# A nanobody interface with an anti-sigma factor antagonist

The target is an anti-sigma factor antagonist from Alteromonadaceae, or possibly one domain of it. Its site is a largely helical surface where leucines and valines lie beside several arginines.

Target sequence: MKISTQALPQNELLISIEGEFDALGCQSTKNEWDAISTQDNQLDIVLDLSATTFLDSSGVGAIVFLFKRIRAKRGSMKICGANGQPLELLDLLRVHRAIPITSSLHH

The binder is a nanobody (VHH) of 116 residues.

Starting sequence: QVQLVESGGGLVQPGGRLRLSCAASGFTGDILRMQWYRQSPGTERELVAAIYIVDDGTDYGDSVKGRFTISRDNAKTTVYLEMNSLKPEDTATYYCSAFHDLRRYWGRGTQVTVSS

The predicted pose of the binder on its target:
């Protein structure tokens, strides 16, 4: 699992997850995820799951953790590019009720 | 050793109330979704209530909406079903269910009987 970050126009932070967003991936990237979740420079978060191939309970837990931290700082969060099994899991868990899910960055 | 143990069932008069509990143990990490189902003899199990990890969102079956409330404790290991304004039609075996590690788990059930 790789985490990448990129500043976007209008003070958004793009976070891209490549590979399996699972227990092992979360454990190996914990420090990176914690740093992203505590930063105050960009509070409008775009989580790009287009290269995410698998999502489990640990991955959802990490997403919820970030979402709660951003909301507490009056920021915003959205998910883009989810497909396949990750999208199916997010739908099953009604994530769209709290975190908008879109097909691409341009929306 | 994943376990779901229901408690709090019993006999109650119409208009009464009960609180069901479901203790979850042996799960590693967060449980993504907890649910209550019920089943009467000769019927399929039906969804009663659900609570989701994201923002503690909830869903209810139409027949119980406004009368039943699902909640969970601060440790997120126990789920509750507060049942108010109970009717004879609510008589069933109530099952706790958890969705975790991409699998569904079931408790053994607890009986609720609403009778005059």

All structures and changes in binding described here are predictions, not measurements. Numbering is sequential along each chain and follows no antibody scheme, and residues belong to the binder unless assigned to the target.

Initially, Leu32 in CDR1, Tyr52 in CDR2 and Phe99 in CDR3 cover a patch formed by target Leu89, Leu92 and Leu93, while Asp55 and Asp59 pair with target arginines. Each candidate is made from and compared with the running best, at first the starting design.

## The leucine patch and neighbouring arginines

The first candidate combines p.Asp59Gln and p.Phe99Leu. Asp59 forms salt bridges with target Arg94 and Arg97, and Phe99 rests against target Leu89 and Leu92. Predicted affinity decreases sharply. No reliable pose emerges, perhaps because charge pairing and hydrophobic coverage diminish together.

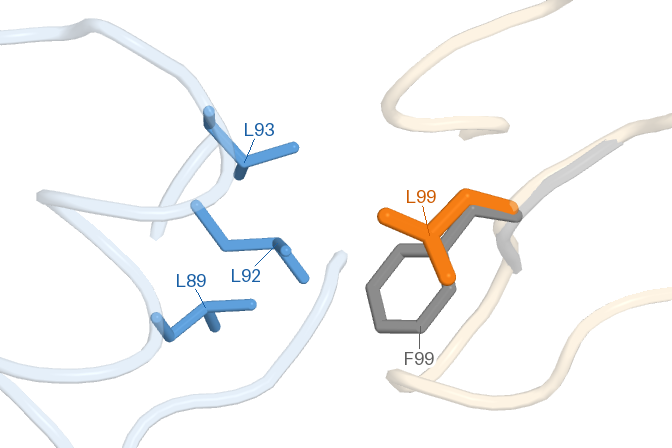
The replacement p.Phe99Leu, old side chain gray and new orange, with target Leu89, Leu92 and Leu93 in blue. Each close-up shows one of several predicted models, with close polar atoms joined by dashes; the text counts only contacts that most of the models share.

Next come p.Tyr52Leu, p.Val54Lys and p.His100Gln. Tyr52 lies against target Leu93 and Arg94, Val54 meets target Val95, and His100 grazes target Ser57. The candidate greatly underperforms in silico and cannot be placed confidently. Losing the ring, or bringing lysine to a nonpolar surface, could be responsible.

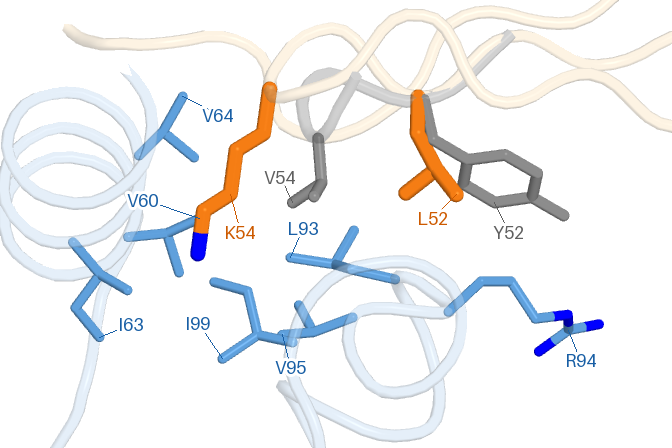
The replacements p.Tyr52Leu and p.Val54Lys with target Leu93, Arg94 and Val95.

The same p.Tyr52Leu now accompanies p.Asp30Phe and p.Met34Asp. Asp30 lightly touches target Ser57 and Gly61, whereas Met34 has no steady partner. Predicted affinity decreases steeply, leaving the pose uncertain. Position 34 usually faces a nanobody's core, so a charge there may compound the loss of Tyr52.

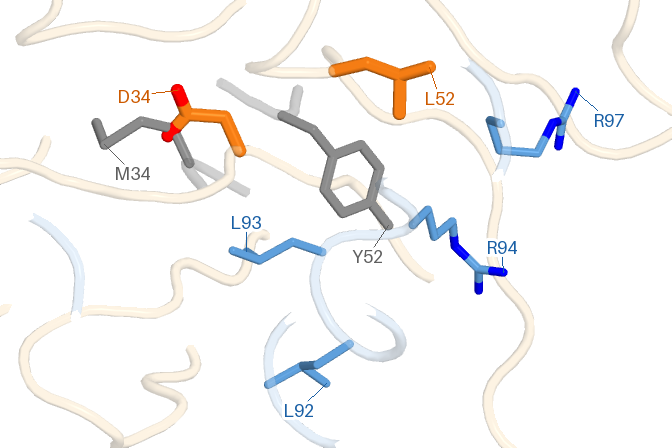
The replacements p.Tyr52Leu and p.Met34Asp with target Leu92, Leu93 and Arg94.

With p.Asp30Ser, p.Thr58Ile and p.Asp59Ile, a candidate alters the marginal Asp30, the salt-bridging Asp59, and Thr58, which brushes target Arg97. It underperforms in silico by a wide margin, without a dependable pose. Isoleucine cannot pair with arginine, a plausible contribution.

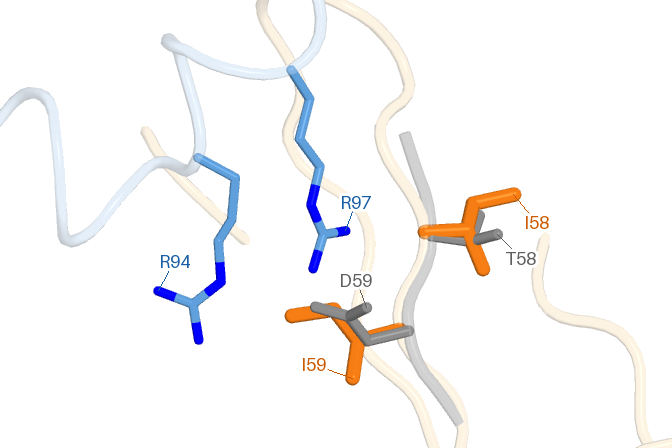
The replacements p.Asp59Ile and p.Thr58Ile with target Arg94 and Arg97.

Another candidate carries p.Asp30Tyr, p.Arg33Met and p.Gly57Gln. Asp30 skims the surface, Arg33 contacts target Leu92, and Gly57 makes no lasting contact. Predicted affinity increases greatly, and all three replacements enter the running best. Tyr30 now lies on target Gly61, Met33 on target Leu92 and Gln57 on target Arg97. Added packing may help, as may removing a positive charge that faces an arginine-rich site.

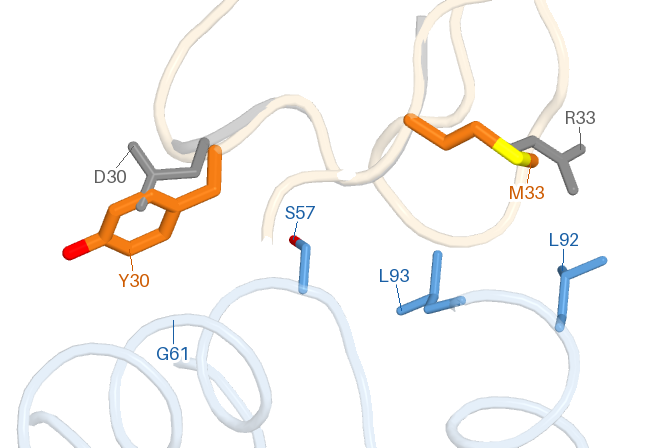
The replacements p.Arg33Met and p.Asp30Tyr with target Ser57, Gly61 and Leu92.

## The loops around target Ser57

Leu32 nestles among target Ser57, Val60 and Leu93, and Asp55 pairs with target Arg71. Applying p.Leu32Thr and p.Asp55Tyr brings a large decrease in predicted affinity. No convincing complex is modelled, possibly because threonine offers less nonpolar surface and tyrosine lacks the charge.

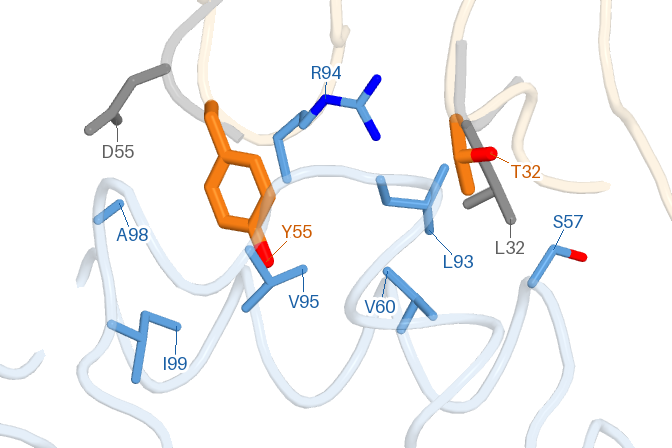
The replacements p.Leu32Thr and p.Asp55Tyr with target Val60, Leu93 and Ala98.

The replacements p.Tyr52Asp, p.Asp101Thr and p.Leu102His affect the ring on target Leu93, a hydrogen bond from Asp101 to target Ser57, and the packing of Leu102 against target Phe54, Asp56 and Leu89. The candidate underperforms heavily in silico, its pose unresolved. Making two packing residues more polar is a likely cost.

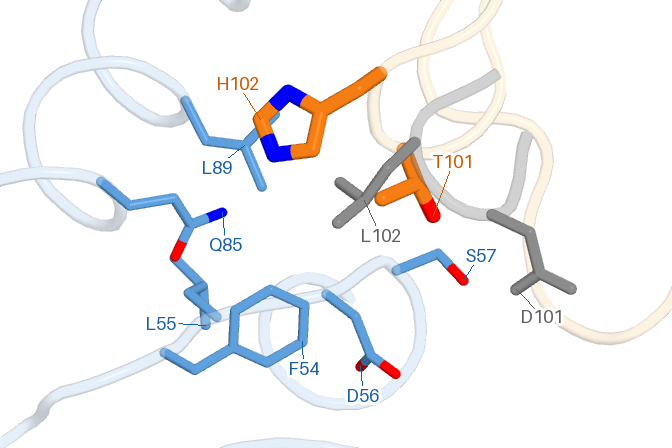
The replacements p.Leu102His and p.Asp101Thr with target Phe54, Ser57 and Leu89.

The following candidate introduces p.Tyr30Ser, p.Leu32His and p.Thr58Trp, at residues that reach target Gly61, Val60 and, faintly, Arg97, respectively. Predicted affinity decreases strongly, and no pose is trustworthy. Histidine may suit the leucine's niche poorly, although its effect is not isolated.

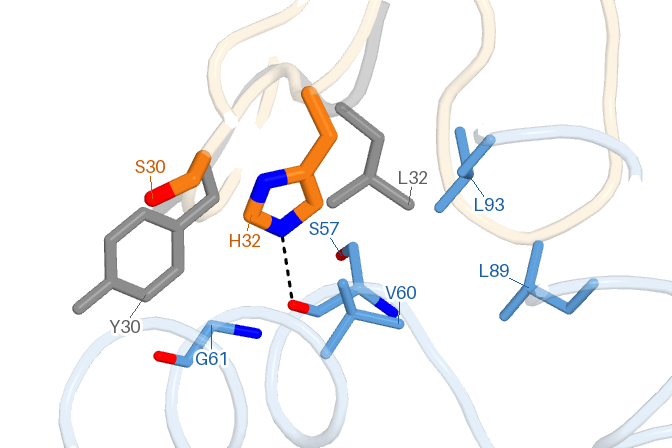
The replacements p.Leu32His and p.Tyr30Ser with target Val60, Gly61 and Leu93.

In the running best, Val54 only brushes target Val64, Phe67, Val95 and Ala98, while Asp101 bonds to target Ser57. Shortened by p.Val54Ala and p.Asp101Gly, the candidate underperforms in silico. Ala54 settles against target Val95, but Gly101 loses the hydrogen bond and Met33 its packing on target Leu92. Glycine may also loosen CDR3.

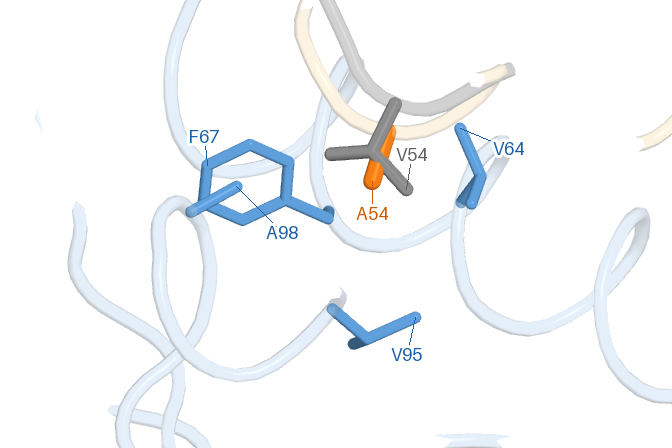
The replacement p.Val54Ala with target Val64, Phe67, Val95 and Ala98.

## The hydrophobic centre and its rim

Together, p.Leu32Phe, p.Tyr52His and p.Phe99Gly change residues covering target Leu89, Leu92 and Leu93. The decrease in predicted affinity is large, with no credible placement. Crowding at position 32 and reduced coverage at the other two could each contribute.

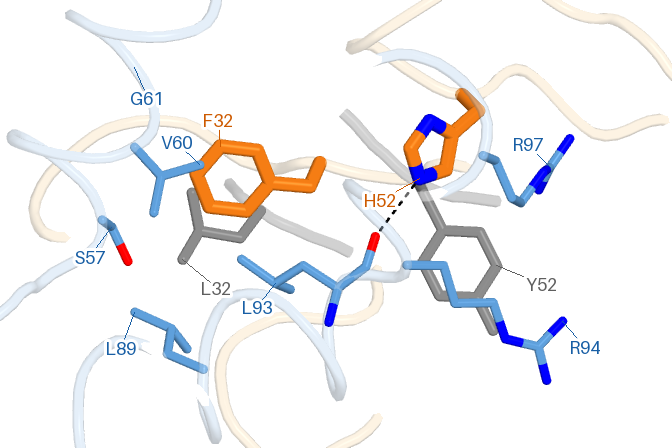
The replacements p.Leu32Phe and p.Tyr52His with target Val60, Leu93 and Arg94.

The reversions p.Tyr30Asp and p.Gln57Gly, at residues lying on target Gly61 and Arg97, come with p.Arg104Thr, at one lacking steady contact. Predicted affinity is essentially unchanged, and the running best stands. Packing recedes at positions 30, 33 and 57, Asp101 loses its hydrogen bond, and Asp55 gains contact with target Ala98. The earlier gain may therefore owe much to removing Arg33, unless Thr104 masks a loss here.

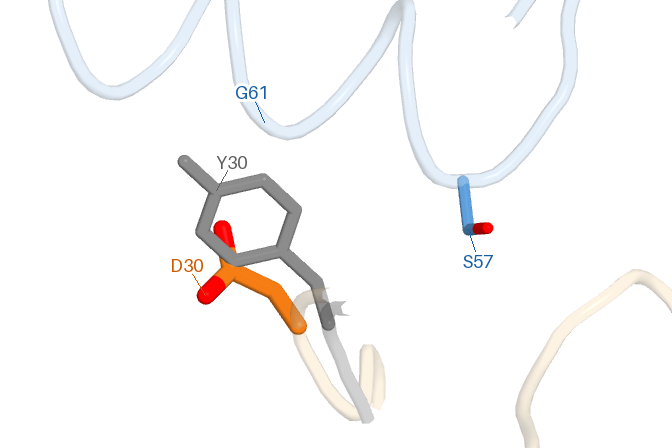
The replacement p.Tyr30Asp with target Ser57 and Gly61.

Within CDR2, p.Tyr52Leu and p.Val54Leu exchange the ring on target Leu93 and Arg94 and the loosely fitting valine. This candidate substantially underperforms in silico. Yet Leu52 keeps both partners, and Leu54 packs against target Val64, Phe67, Val95, Ala98 and Ile99. These contacts do not explain the loss.

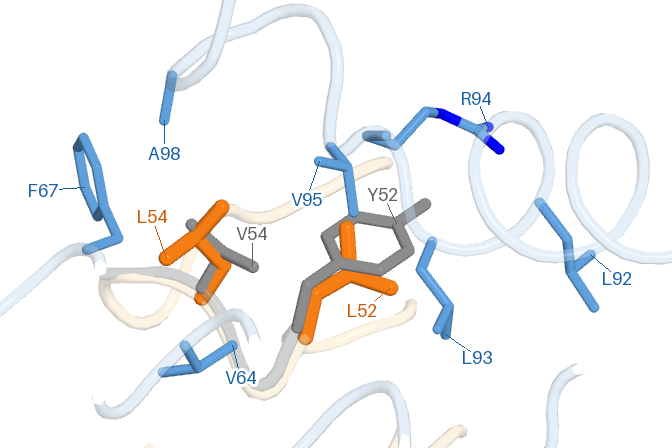
The replacements p.Val54Leu and p.Tyr52Leu with target Phe67, Leu93 and Val95.

In CDR3, p.His100Gln and p.Arg104Thr alter two residues with no stable target contact. The candidate outperforms the running best in silico and takes its place. Gln100 grazes target Ser57, whose hydrogen bond with Asp101 now involves the backbone, and Thr104 stays clear. Met33 and Leu102 lose packing on target Leu92 and Asp56, respectively. The contacts offer no clear explanation, though reduced positive charge may help.

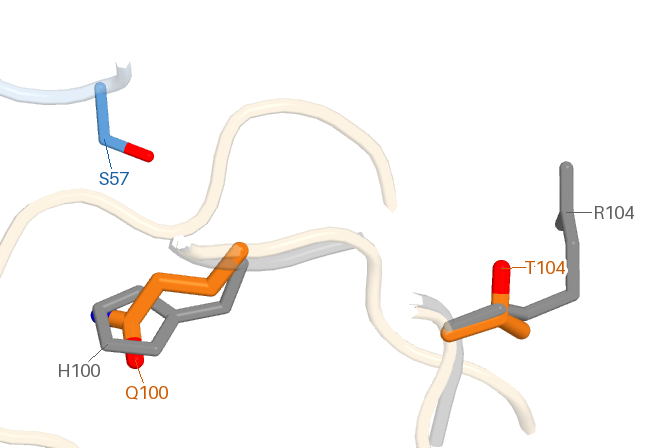
The replacements p.His100Gln and p.Arg104Thr with target Ser57.

The set p.Val54Ile, p.Asp55His and p.Leu102Val changes the loose valine, the salt bridge to target Arg71, and the leucine on target Phe54 and Leu89. Predicted affinity decreases markedly. Ile54 and His55 both meet target Phe67 and Ala98, and His55 hydrogen-bonds to target Arg71, but Val102 disengages and Asp101 loses its backbone bond. The new packing apparently cannot offset these losses and the missing salt bridge.

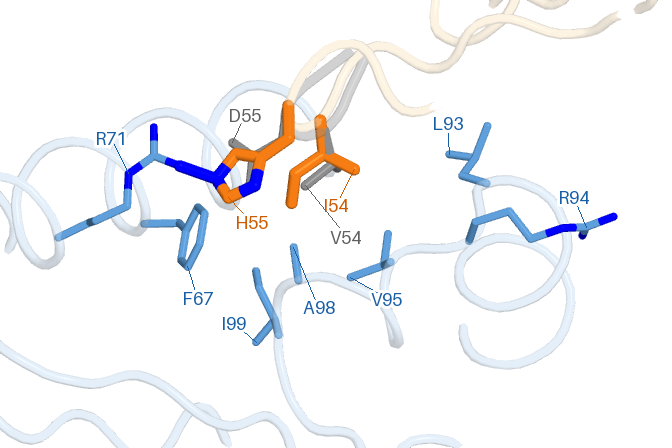
The replacements p.Val54Ile and p.Asp55His with target Phe67, Arg71 and Ala98.

Tyr30 rests on target Gly61, while Tyr52 and Asp101 now hydrogen-bond to target Arg94 and Ser57, respectively. With p.Tyr30Trp, p.Tyr52Asp and p.Asp101Ser, the candidate severely underperforms in silico. It adopts a different pose: Ser101 retains the backbone bond, but Trp30 reaches a surface including target Trp33 and Phe65, and Asp52 pairs with target Lys68. The shift suggests that the original anchoring is lost.

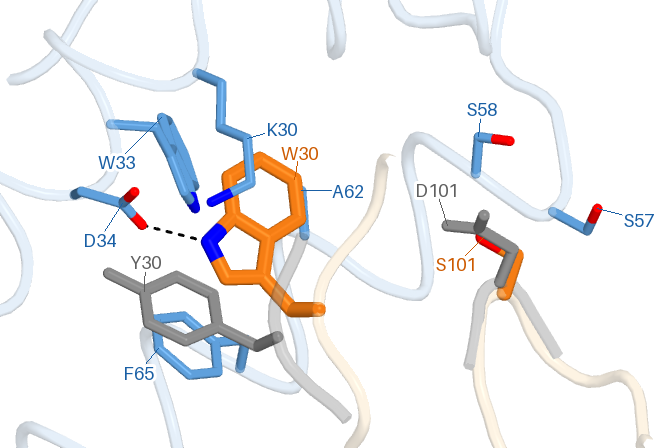
The replacements p.Tyr30Trp and p.Asp101Ser with target Trp33, Ser57 and Phe65.

The pair p.Leu32Phe and p.Asp59Gly alters the leucine against target Val60 and Leu93 and the bridges to target Arg94 and Arg97. A steep decrease in predicted affinity follows, with no secure pose. Excess bulk and lost charge pairing are both plausible causes.

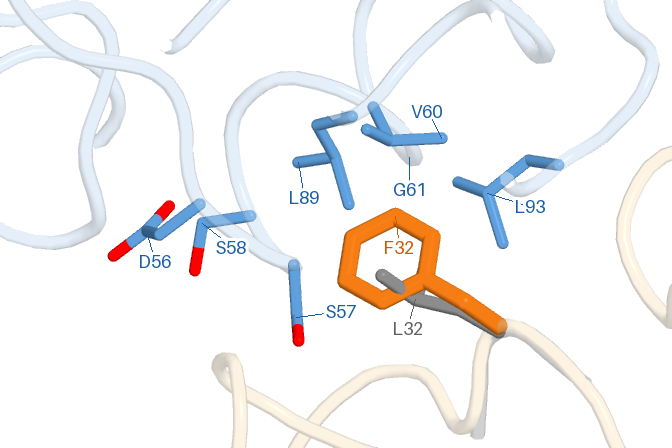
The replacement p.Leu32Phe with target Ser57, Val60 and Leu93.

## CDR3 and the surface along the target leucines

Before p.Met34Val, p.Asp101Val and p.Leu102Asp, Met34 has no steady partner, Asp101 bonds to target Ser57, and Leu102 contacts target Phe54 and Leu89. Predicted affinity increases, and all three are carried forward. Val101 packs against target Asp56 and Leu89, Phe99 extends to target Leu93, and neither Val34 nor Asp102 engages. Moving the hydrophobic residue to position 101 may improve the fit while distancing a carboxylate from target Asp56.

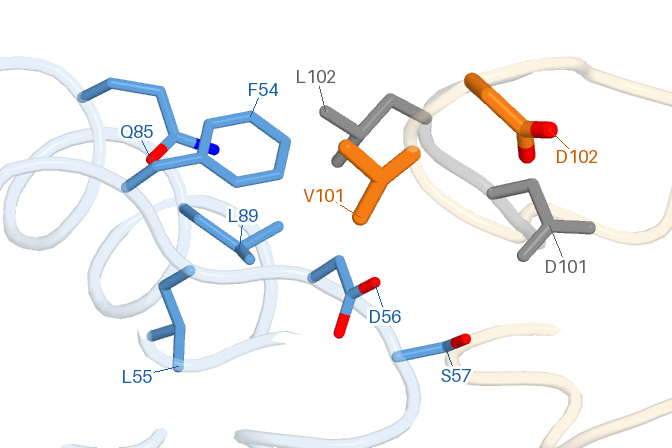
The replacements p.Asp101Val and p.Leu102Asp with target Phe54, Asp56 and Leu89.

A further candidate bears p.Tyr30Phe, p.Gln100His and p.Val101Asn. Tyr30 covers target Ser57 and Gly61, Gln100 skims that serine, and Val101 meets target Asp56 and Leu89. It underperforms greatly in silico. Asn101 hydrogen-bonds to target Ser57 and Met33 regains target Leu92, but Phe30 scarcely engages and Phe99 leaves target Leu93. Hydrogen bonds seem a poor exchange for the lost packing.

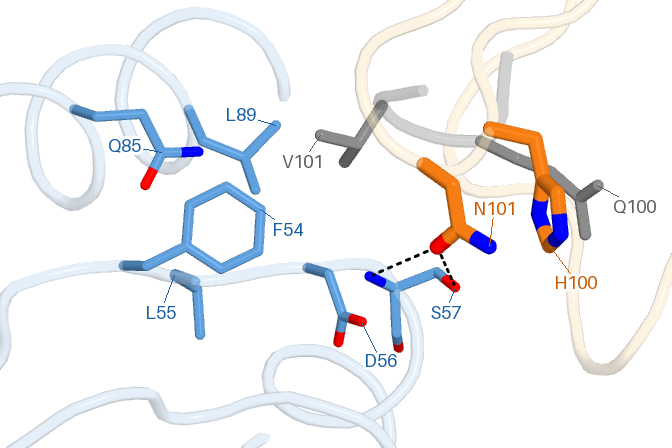
The replacements p.Val101Asn and p.Gln100His with target Asp56, Ser57 and Leu89.

Met33 lightly contacts target Leu92 and Leu93, while Tyr52 lies on target Leu93 and bonds to target Arg94. On introducing p.Met33Ile and p.Tyr52Trp, predicted affinity decreases sharply and the pose becomes uncertain. The branched isoleucine or the larger ring may not fit.

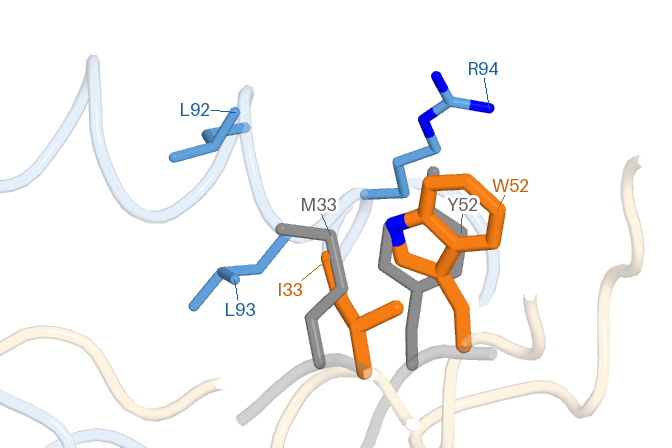
The replacements p.Tyr52Trp and p.Met33Ile with target Leu92, Leu93 and Arg94.

## The interface as a whole

The best design carries p.Asp30Tyr, p.Arg33Met, p.Met34Val, p.Gly57Gln, p.His100Gln, p.Asp101Val, p.Leu102Asp and p.Arg104Thr. It far outperforms the start in silico, and its interface is confidently modelled, although framework Lys76 sits near the like-charged target Lys68.

Final sequence: QVQLVESGGGLVQPGGRLRLSCAASGFTGYILMVQWYRQSPGTERELVAAIYIVDDQTDYGDSVKGRFTISRDNAKTTVYLEMNSLKPEDTATYYCSAFQVDRTYWGRGTQVTVSS

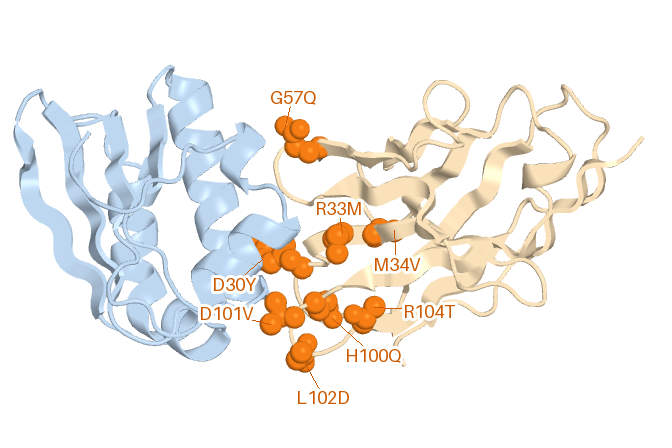
The final complex, target pale blue and binder pale orange, with side chains that differ from the start as orange spheres.

The predictions favor a closely fitted hydrophobic centre, with Leu32, Tyr52, Phe99 and Val101 covering target Val60, Leu89, Leu92 and Leu93. Around it they favor acidic side chains, Asp55 for target Arg71 and Asp59 for target Arg94 and Arg97, along with neutral residues at positions 33 and 104. Rim packing by Tyr30 and Gln57 appears less essential.

Because replacements always come in groups, these assignments remain inferences. The patterns to avoid are removing those aspartates, resizing the central side chains or making them more polar, and trading established interactions for extra contacts near position 54, all of which accompany lower predicted affinity.